Edits to a minibinder against a DUF2087 domain-containing protein

The target is a DUF2087 domain-containing protein from Clavibacter nebraskensis.

Target sequence: MEADGTASATDDVFRAILAQQPATPRAQGVERFLRDGRIAQWPAGPADLDALLRHVVTQVLEPDEVLDEKALTERLLRLTDDHALLRRHLVDAGLVLRTRSGSEYARAATEPA

Starting binder: SERDRRELRELIERLEPLRDERGRKLYRIARVLADADISGRRPAWNLRALQRAFEVYKAAVAAANQ

All structures and outcomes here come from a predictive model, not from measurement, and real binding may differ.

The first candidate, R28M/D35N, is predicted to be very harmful. In the starting design, binder R28 on helix 2 forms a salt bridge with target E104 and both packs against and hydrogen bonds to target V66. Binder D35 forms a salt bridge with target R100. Both replacements are uncharged, so weaker charge pairing is one possible cause, but the model cannot place the candidate reliably. The starting design remains the incumbent.

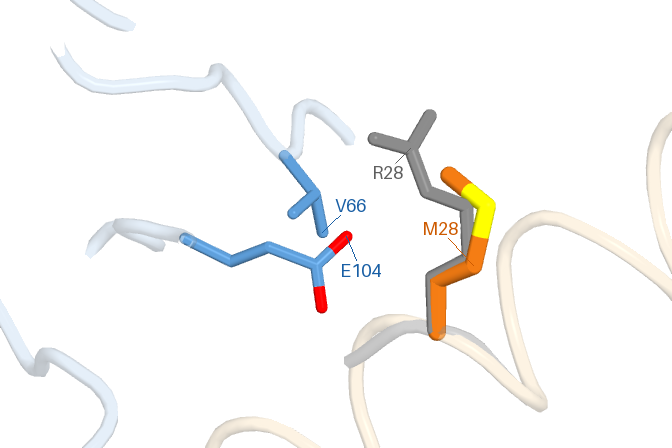
R28M near target V66 and E104, with the candidate laid onto the earlier pose, the old side chain gray, the new one orange and target residues blue. In every panel, a dashed line is a polar contact in that particular model; some don't hold up in repeat predictions, and the text doesn't count them.

With R28M/A53I, predicted binding is sharply reduced. The arginine is again removed, and binder A53, which lies on helix 3 against target F14 and L18, becomes a branched residue that may not fit there. No dependable pose emerges. R28M is common to both candidates so far, but its effect cannot be separated from those of its partners.

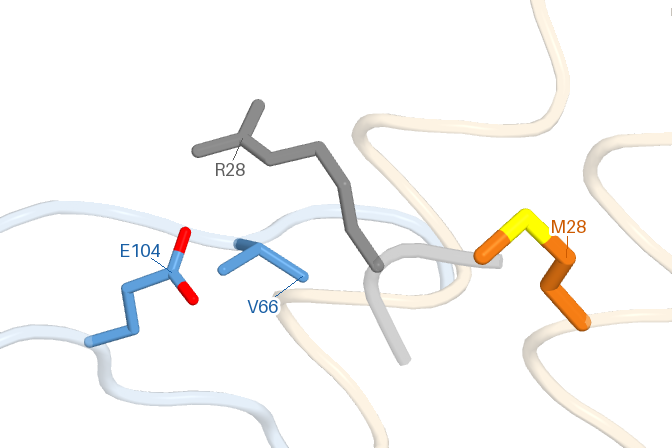
R28M beside target V66 and E104, with the candidate superimposed on the earlier pose.

L26Y/R48L is also predicted to do substantial harm. Binder L26 on helix 2 rests against target F14, whereas binder R48 on helix 3 has no consistent target contact. A larger, more polar tyrosine could disturb the nonpolar packing, although the pose is too uncertain to show this.

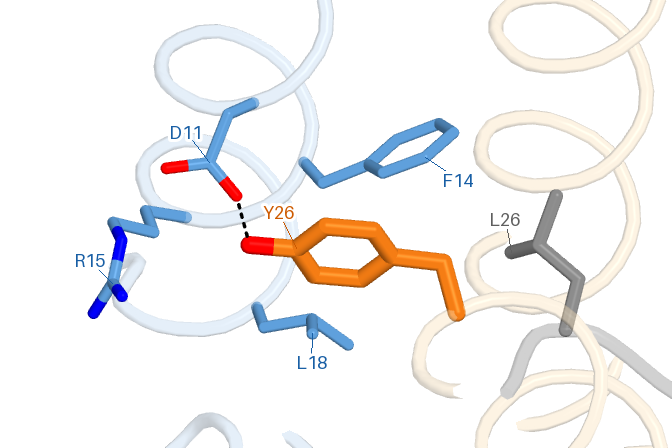
L26Y with target D11, F14, R15 and L18.

A36F/N46I greatly reduces predicted binding. Binder A36, in the loop between helices 2 and 3, only grazes target R98. Binder N46 packs against target A108 and A109 and hydrogen bonds to the A109 backbone. Isoleucine has no side-chain group for such a bond, and phenylalanine adds considerable bulk to the loop. Either could explain why the model finds no reliable arrangement.

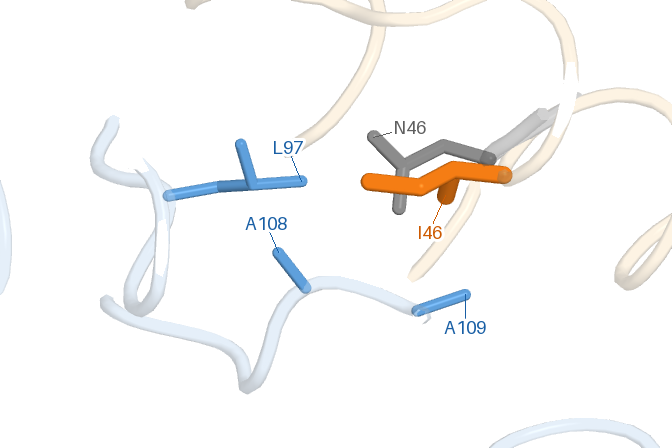
N46I near target L97, A108 and A109, with the candidate laid onto the earlier pose.

For R28F/A49L, the prediction is again a large loss of binding. Phenylalanine cannot reproduce the polar contacts of binder R28 with target V66 and E104, and leucine enlarges binder A49 where it meets target L18 and Q20. The pose is unresolved, so the responsible edit is unknown. The starting design is still the incumbent.

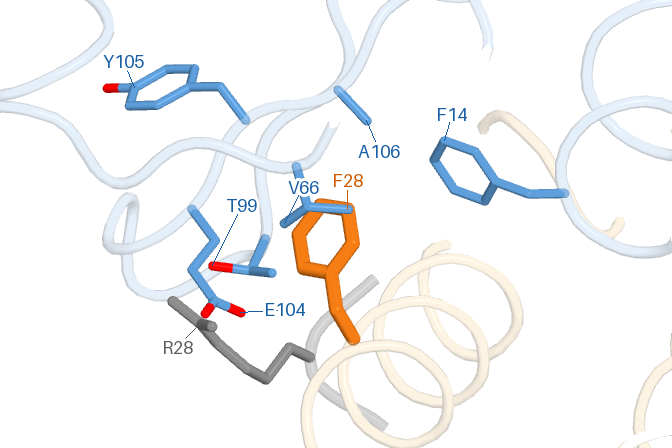
R28F with target F14, V66, T99 and E104 to A106.

A36S/W45R improves predicted binding and becomes the incumbent. Binder W45 on helix 3 packs against target E111 and P112, near the end of the chain. The new arginine lies along target A109, T110 and E111 and forms a salt bridge with E111, so a flexible, positive side chain appears to suit this stretch. Binder S36 only brushes target R98, as the alanine did, and binder V32 gains contact with target T99. The contacts point toward R45, though neither edit is tested alone.

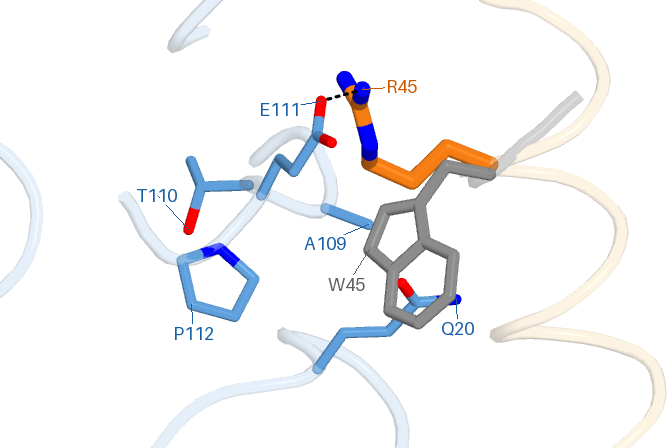
W45R with target Q20 and A109 to P112.

Predicted binding falls steeply with V32L/R45K. In the incumbent, binder V32 on helix 2 sits against target V66, L97, R98, T99, E104 and A106, most of them in or beside the target's strands. Leucine lengthens this side chain, while lysine keeps the charge at binder position 45 with a shorter reach. Both edits are conservative, and without a trustworthy pose the contacts do not explain the loss.

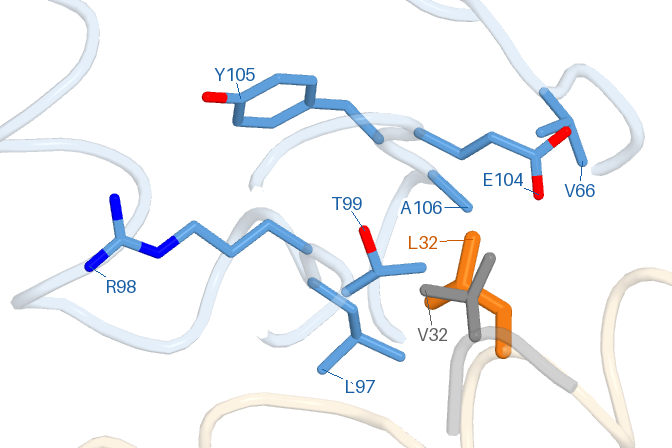
V32L among target V66, L97 to T99 and E104 to A106.

R22Q/P43F is predicted to be very helpful and is carried forward as the new incumbent. Binder R22 on helix 2 forms a salt bridge with target D11 and packs against F14, whereas the glutamine only hydrogen bonds to D11. Binder position 43 makes no lasting target contact as either proline or phenylalanine. The gains lie elsewhere on helix 3, where binder R42 now hydrogen bonds to the backbone of target D92 and packs against G94, and binder A60 reaches target T10. Binder D35 loses a hydrogen bond to the target R100 backbone. Removing the proline may let the beginning of helix 3 settle differently, but the benefit cannot be assigned to one edit.

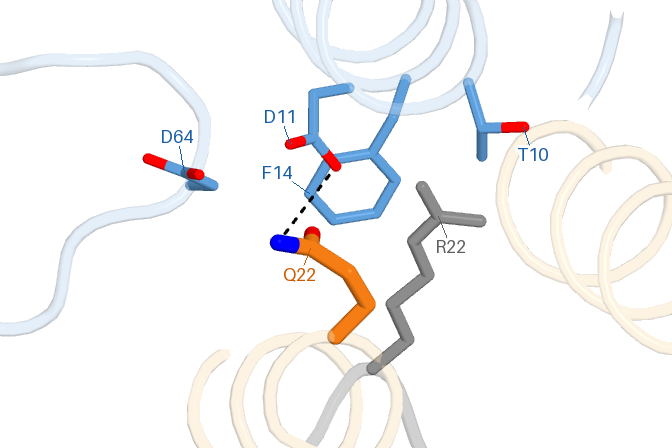
R22Q with target T10, D11, F14 and D64.

V32L/R41E leaves predicted binding essentially unchanged, and the incumbent stays. Binder L32 covers much the same surface as valine, exchanging target T99 for Y105. Reversing the charge at binder position 41 removes a salt bridge with target E111. The pose shifts, and binder Q22 and L33 lose their respective contacts with target D11 and L97. Leucine can therefore be accommodated at position 32 in this background, which argues against size alone as the cause of the V32L/R45K result.

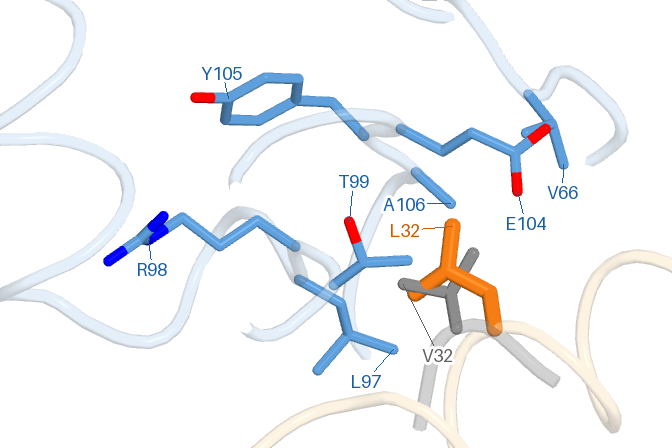
V32L surrounded by target V66, L97 to T99 and E104 to A106.

I29R/S36Q reduces predicted binding. Binder I29 on helix 2 packs against target D64, and arginine extends the contact to V66 without forming a salt bridge. Binder S36, whose backbone hydrogen bonds to target R100 in the incumbent, becomes a glutamine that touches target L97 and bonds to the R98 backbone. The pose moves. Binder D35 gains polar contacts with target R100, but binder Q22 loses target D11 and binder V32 loses target R98. The new contacts apparently do not compensate for the rearrangement.

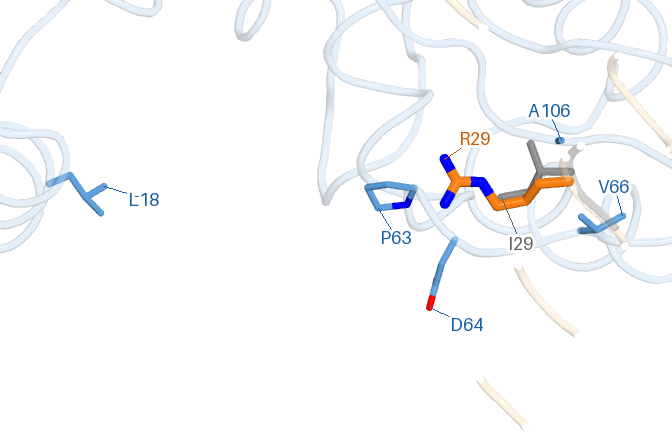
I29R with target L18, P63, D64, V66 and A106.

The model predicts that R42L/A49L is harmful. Binder L49 packs against target I17, L18, Q20 and A109, which alanine scarcely reaches in the incumbent, and binder S36 gains a hydrogen bond to the target R98 backbone. Binder L42, however, cannot make the arginine's hydrogen bond to the backbone of target D92 and retains only a marginal contact with G94. That loss plausibly outweighs the added packing.

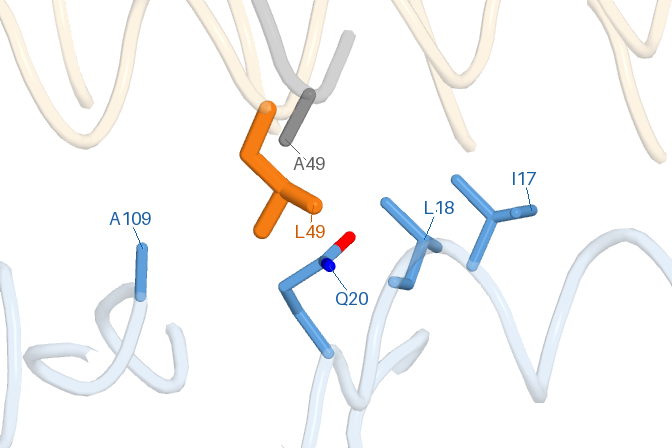
A49L with target I17, L18, Q20 and A109.

With K25R/S36T, predicted binding is about the same. Arginine at binder position 25 on helix 2 behaves like lysine, forming a salt bridge with target D64 while lying near the like charge of target R15. Binder T36 trades the bond to target R100 for packing on L97 and a bond to the R98 backbone. Binder D35 gains a salt bridge with target R100, while binder D37 and V32 lose packing on target R100 and R98, respectively. These exchanges appear to balance, and neither edit is kept.

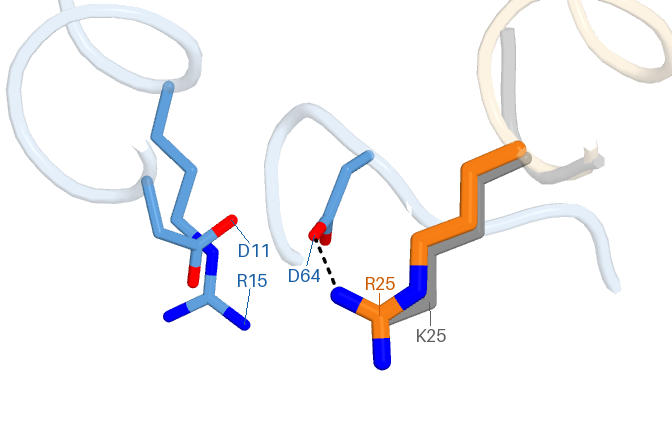
K25R with target D11, R15 and D64.

K25H/A49R is predicted to be harmless but brings no gain. Binder H25 replaces the salt bridge to target D64 with a hydrogen bond to its backbone, and the unfavorable charge pairing with target R15 disappears. Binder R49 packs against target I17, L18, Q20, A108 and A109 and hydrogen bonds to the backbones of L18 and R107. Binder I29 gains target L18 as binder V32 loses target A106. Position 49 evidently has room for a long side chain, yet the extra contacts do not displace the incumbent.

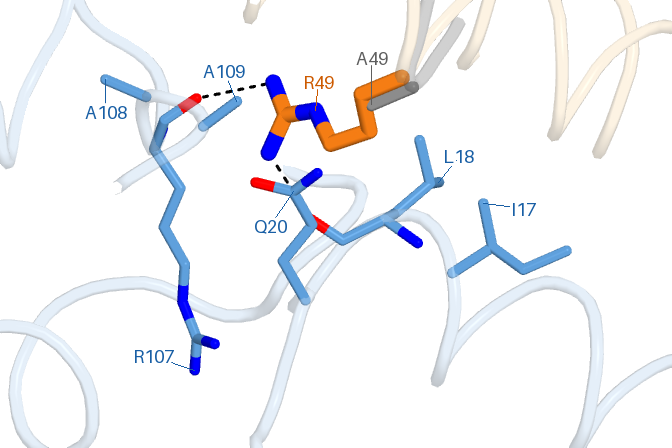
A49R with target I17, L18, Q20 and R107 to A109.

S36Y/A53Y causes a large drop in predicted binding. Aromatic rings replace binder S36, next to target R100, and binder A53, against target F14 and L18. The model gives no reliable pose. Crowding is a reasonable inference at either site, since the earlier candidates containing A36F or A53I fare similarly, although each includes another edit.

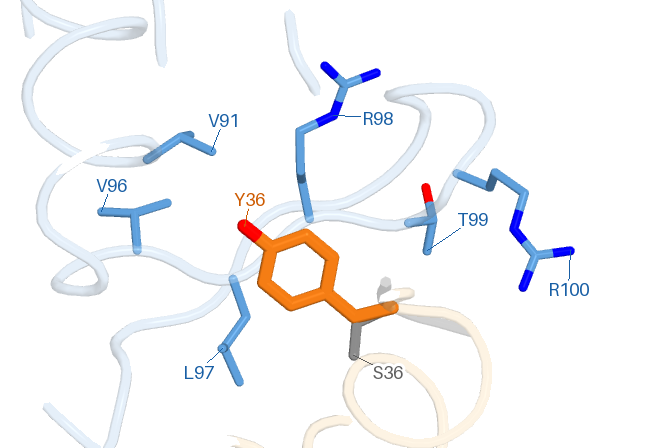
S36Y with target V91 and V96 to R100.

R45N/V56F produces no appreciable change in predicted binding. Binder N45 gives up the salt bridge with target E111 but still packs against it, and hydrogen bonds to target Q20 and the A109 backbone. On helix 3, binder F56 extends the valine's contact with target V13 and I17 to include T10 and F14. Binder A60 loses target T10, while binder I29 gains target L18. A positive charge at position 45 thus seems dispensable when other contacts are available. The incumbent is retained.

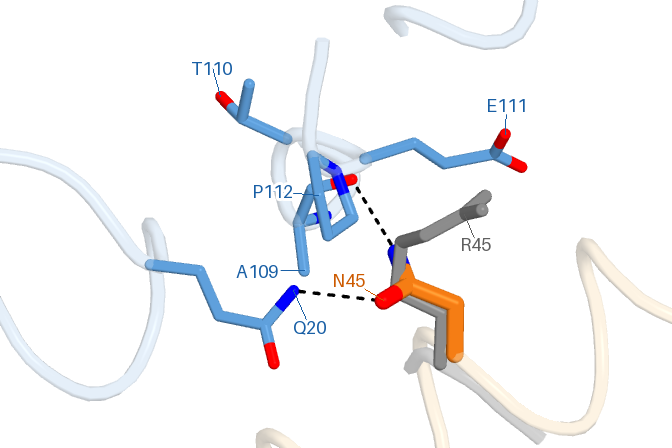
R45N with target Q20 and A109 to P112.

Predicted binding is reduced by L33K/A63L. Binder K33 on helix 2 still packs against target L97, but it brings a charge to a contact previously made between leucines. Binder position 63 has no regular target contact before or after. Binder R45 gains target Q20, while binder D37 loses packing on target R100 and binder R42 loses both target D92 and G94. As with R42L/A49L, the decline coincides with loss of the D92 hydrogen bond, though the cause is not isolated.

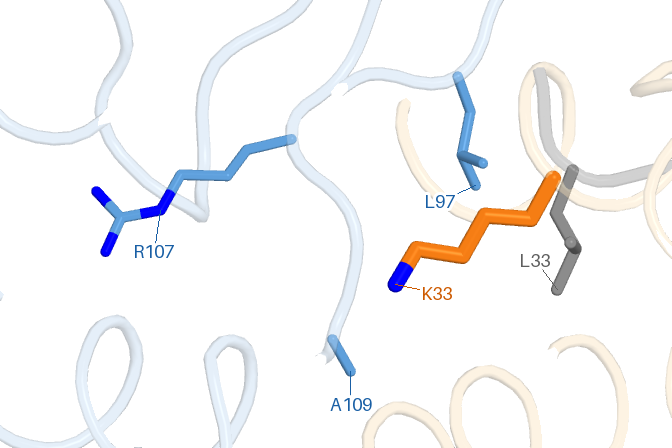
L33K with target L97, R107 and A109.

I38L/Q66H is predicted to be neutral and is not adopted. In the binder loop, L38 packs against target L97, which isoleucine only skims. The binder's last residue, position 66, stays clear of the target. Binder Q22 loses its bond to target D11, binder R42 loses packing on target G94, and binder K25 moves away from target R15. Neither of the lost contacts appears essential.

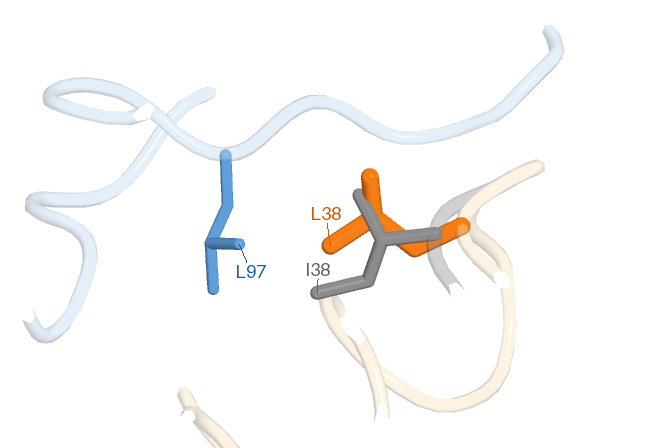
I38L beside target L97.

For R28Q/D35E, predicted binding is effectively unchanged, so the incumbent stands. By this stage binder R28 only packs against target V66, and glutamine does the same. Binder E35 preserves the aspartate's packing on target T99 and its backbone-to-backbone hydrogen bond with target R100, although the longer side chain approaches the like charge of target E104. The tolerance probably reflects that these contacts need neither original side chain.

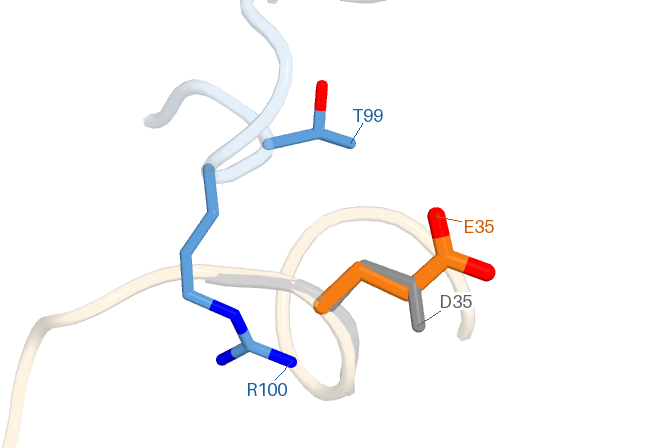
D35E with target T99 and R100.

D35E/S36P is predicted to be severely harmful. In the incumbent, binder positions 35 and 36 both use their backbones to hydrogen bond with target R100, and the candidate has no well-defined pose. Because D35E is tolerated alongside R28Q, proline is the likelier cause. It lacks a backbone amide hydrogen and restricts the shape of the loop, either of which could disrupt this contact.

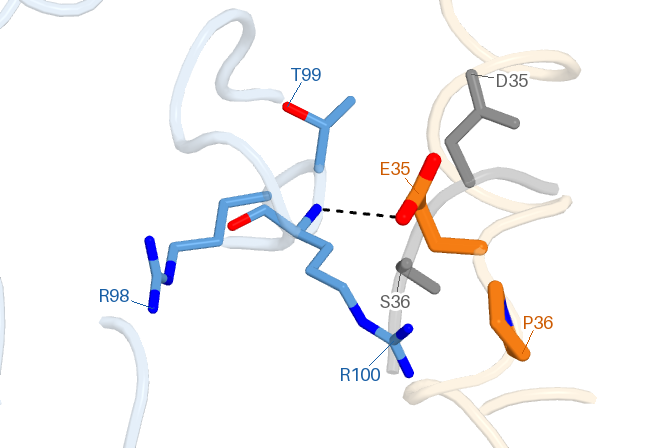
D35E/S36P with target R98, T99 and R100.

The best design overall is the last incumbent, which combines A36S/W45R with R22Q/P43F. Its predicted binding is greatly improved over the starting design, and its interface is modelled with confidence.

Final binder: SERDRRELRELIERLEPLRDEQGRKLYRIARVLADSDISGRRFARNLRALQRAFEVYKAAVAAANQ

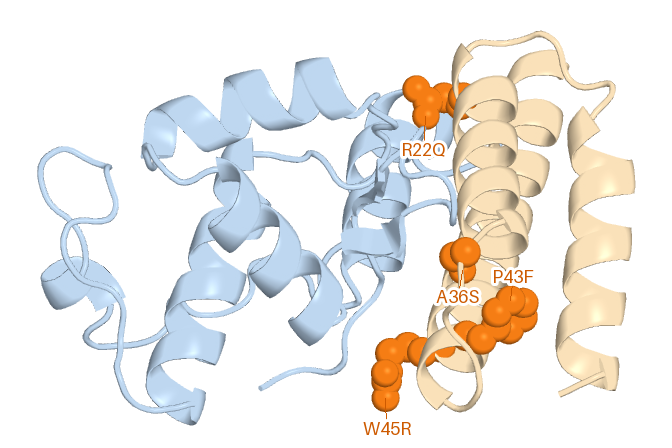
The whole final complex, with the target pale blue, the binder pale orange and side chains that differ from the start as orange spheres.

The predictions favor a binder that covers both the target's helical patch from T10 to L18 and its strands around L97 and A106. On the helical patch, binder L26, A53, V56 and A60 supply nonpolar packing, with a small residue favored at 53 and room for an aromatic one at 56. On the strands, binder 32 suits valine or leucine, and binder 33 is best left nonpolar against target L97. Binder 25 can meet target D64 with lysine, arginine or histidine, alongside the packing of binder I29.

At the edges, the predictions favor backbone contacts from binder 35 and 36 to target R100, an acidic binder D37 beside that arginine, and a small residue such as serine or threonine at 36. They also favor binder R42 at the target D92 backbone, binder N46 at the target A109 backbone, and arginine or asparagine at binder 45 near target E111. Binder Q22 and F43 are best retained together. They disfavor proline or aromatic residues at 36, bulk at 53, and nonpolar replacements at 28, 42 and 46, although all of this evidence comes from paired edits. Added contacts at 38, 49 or 56 bring no net predicted gain in the combinations tested.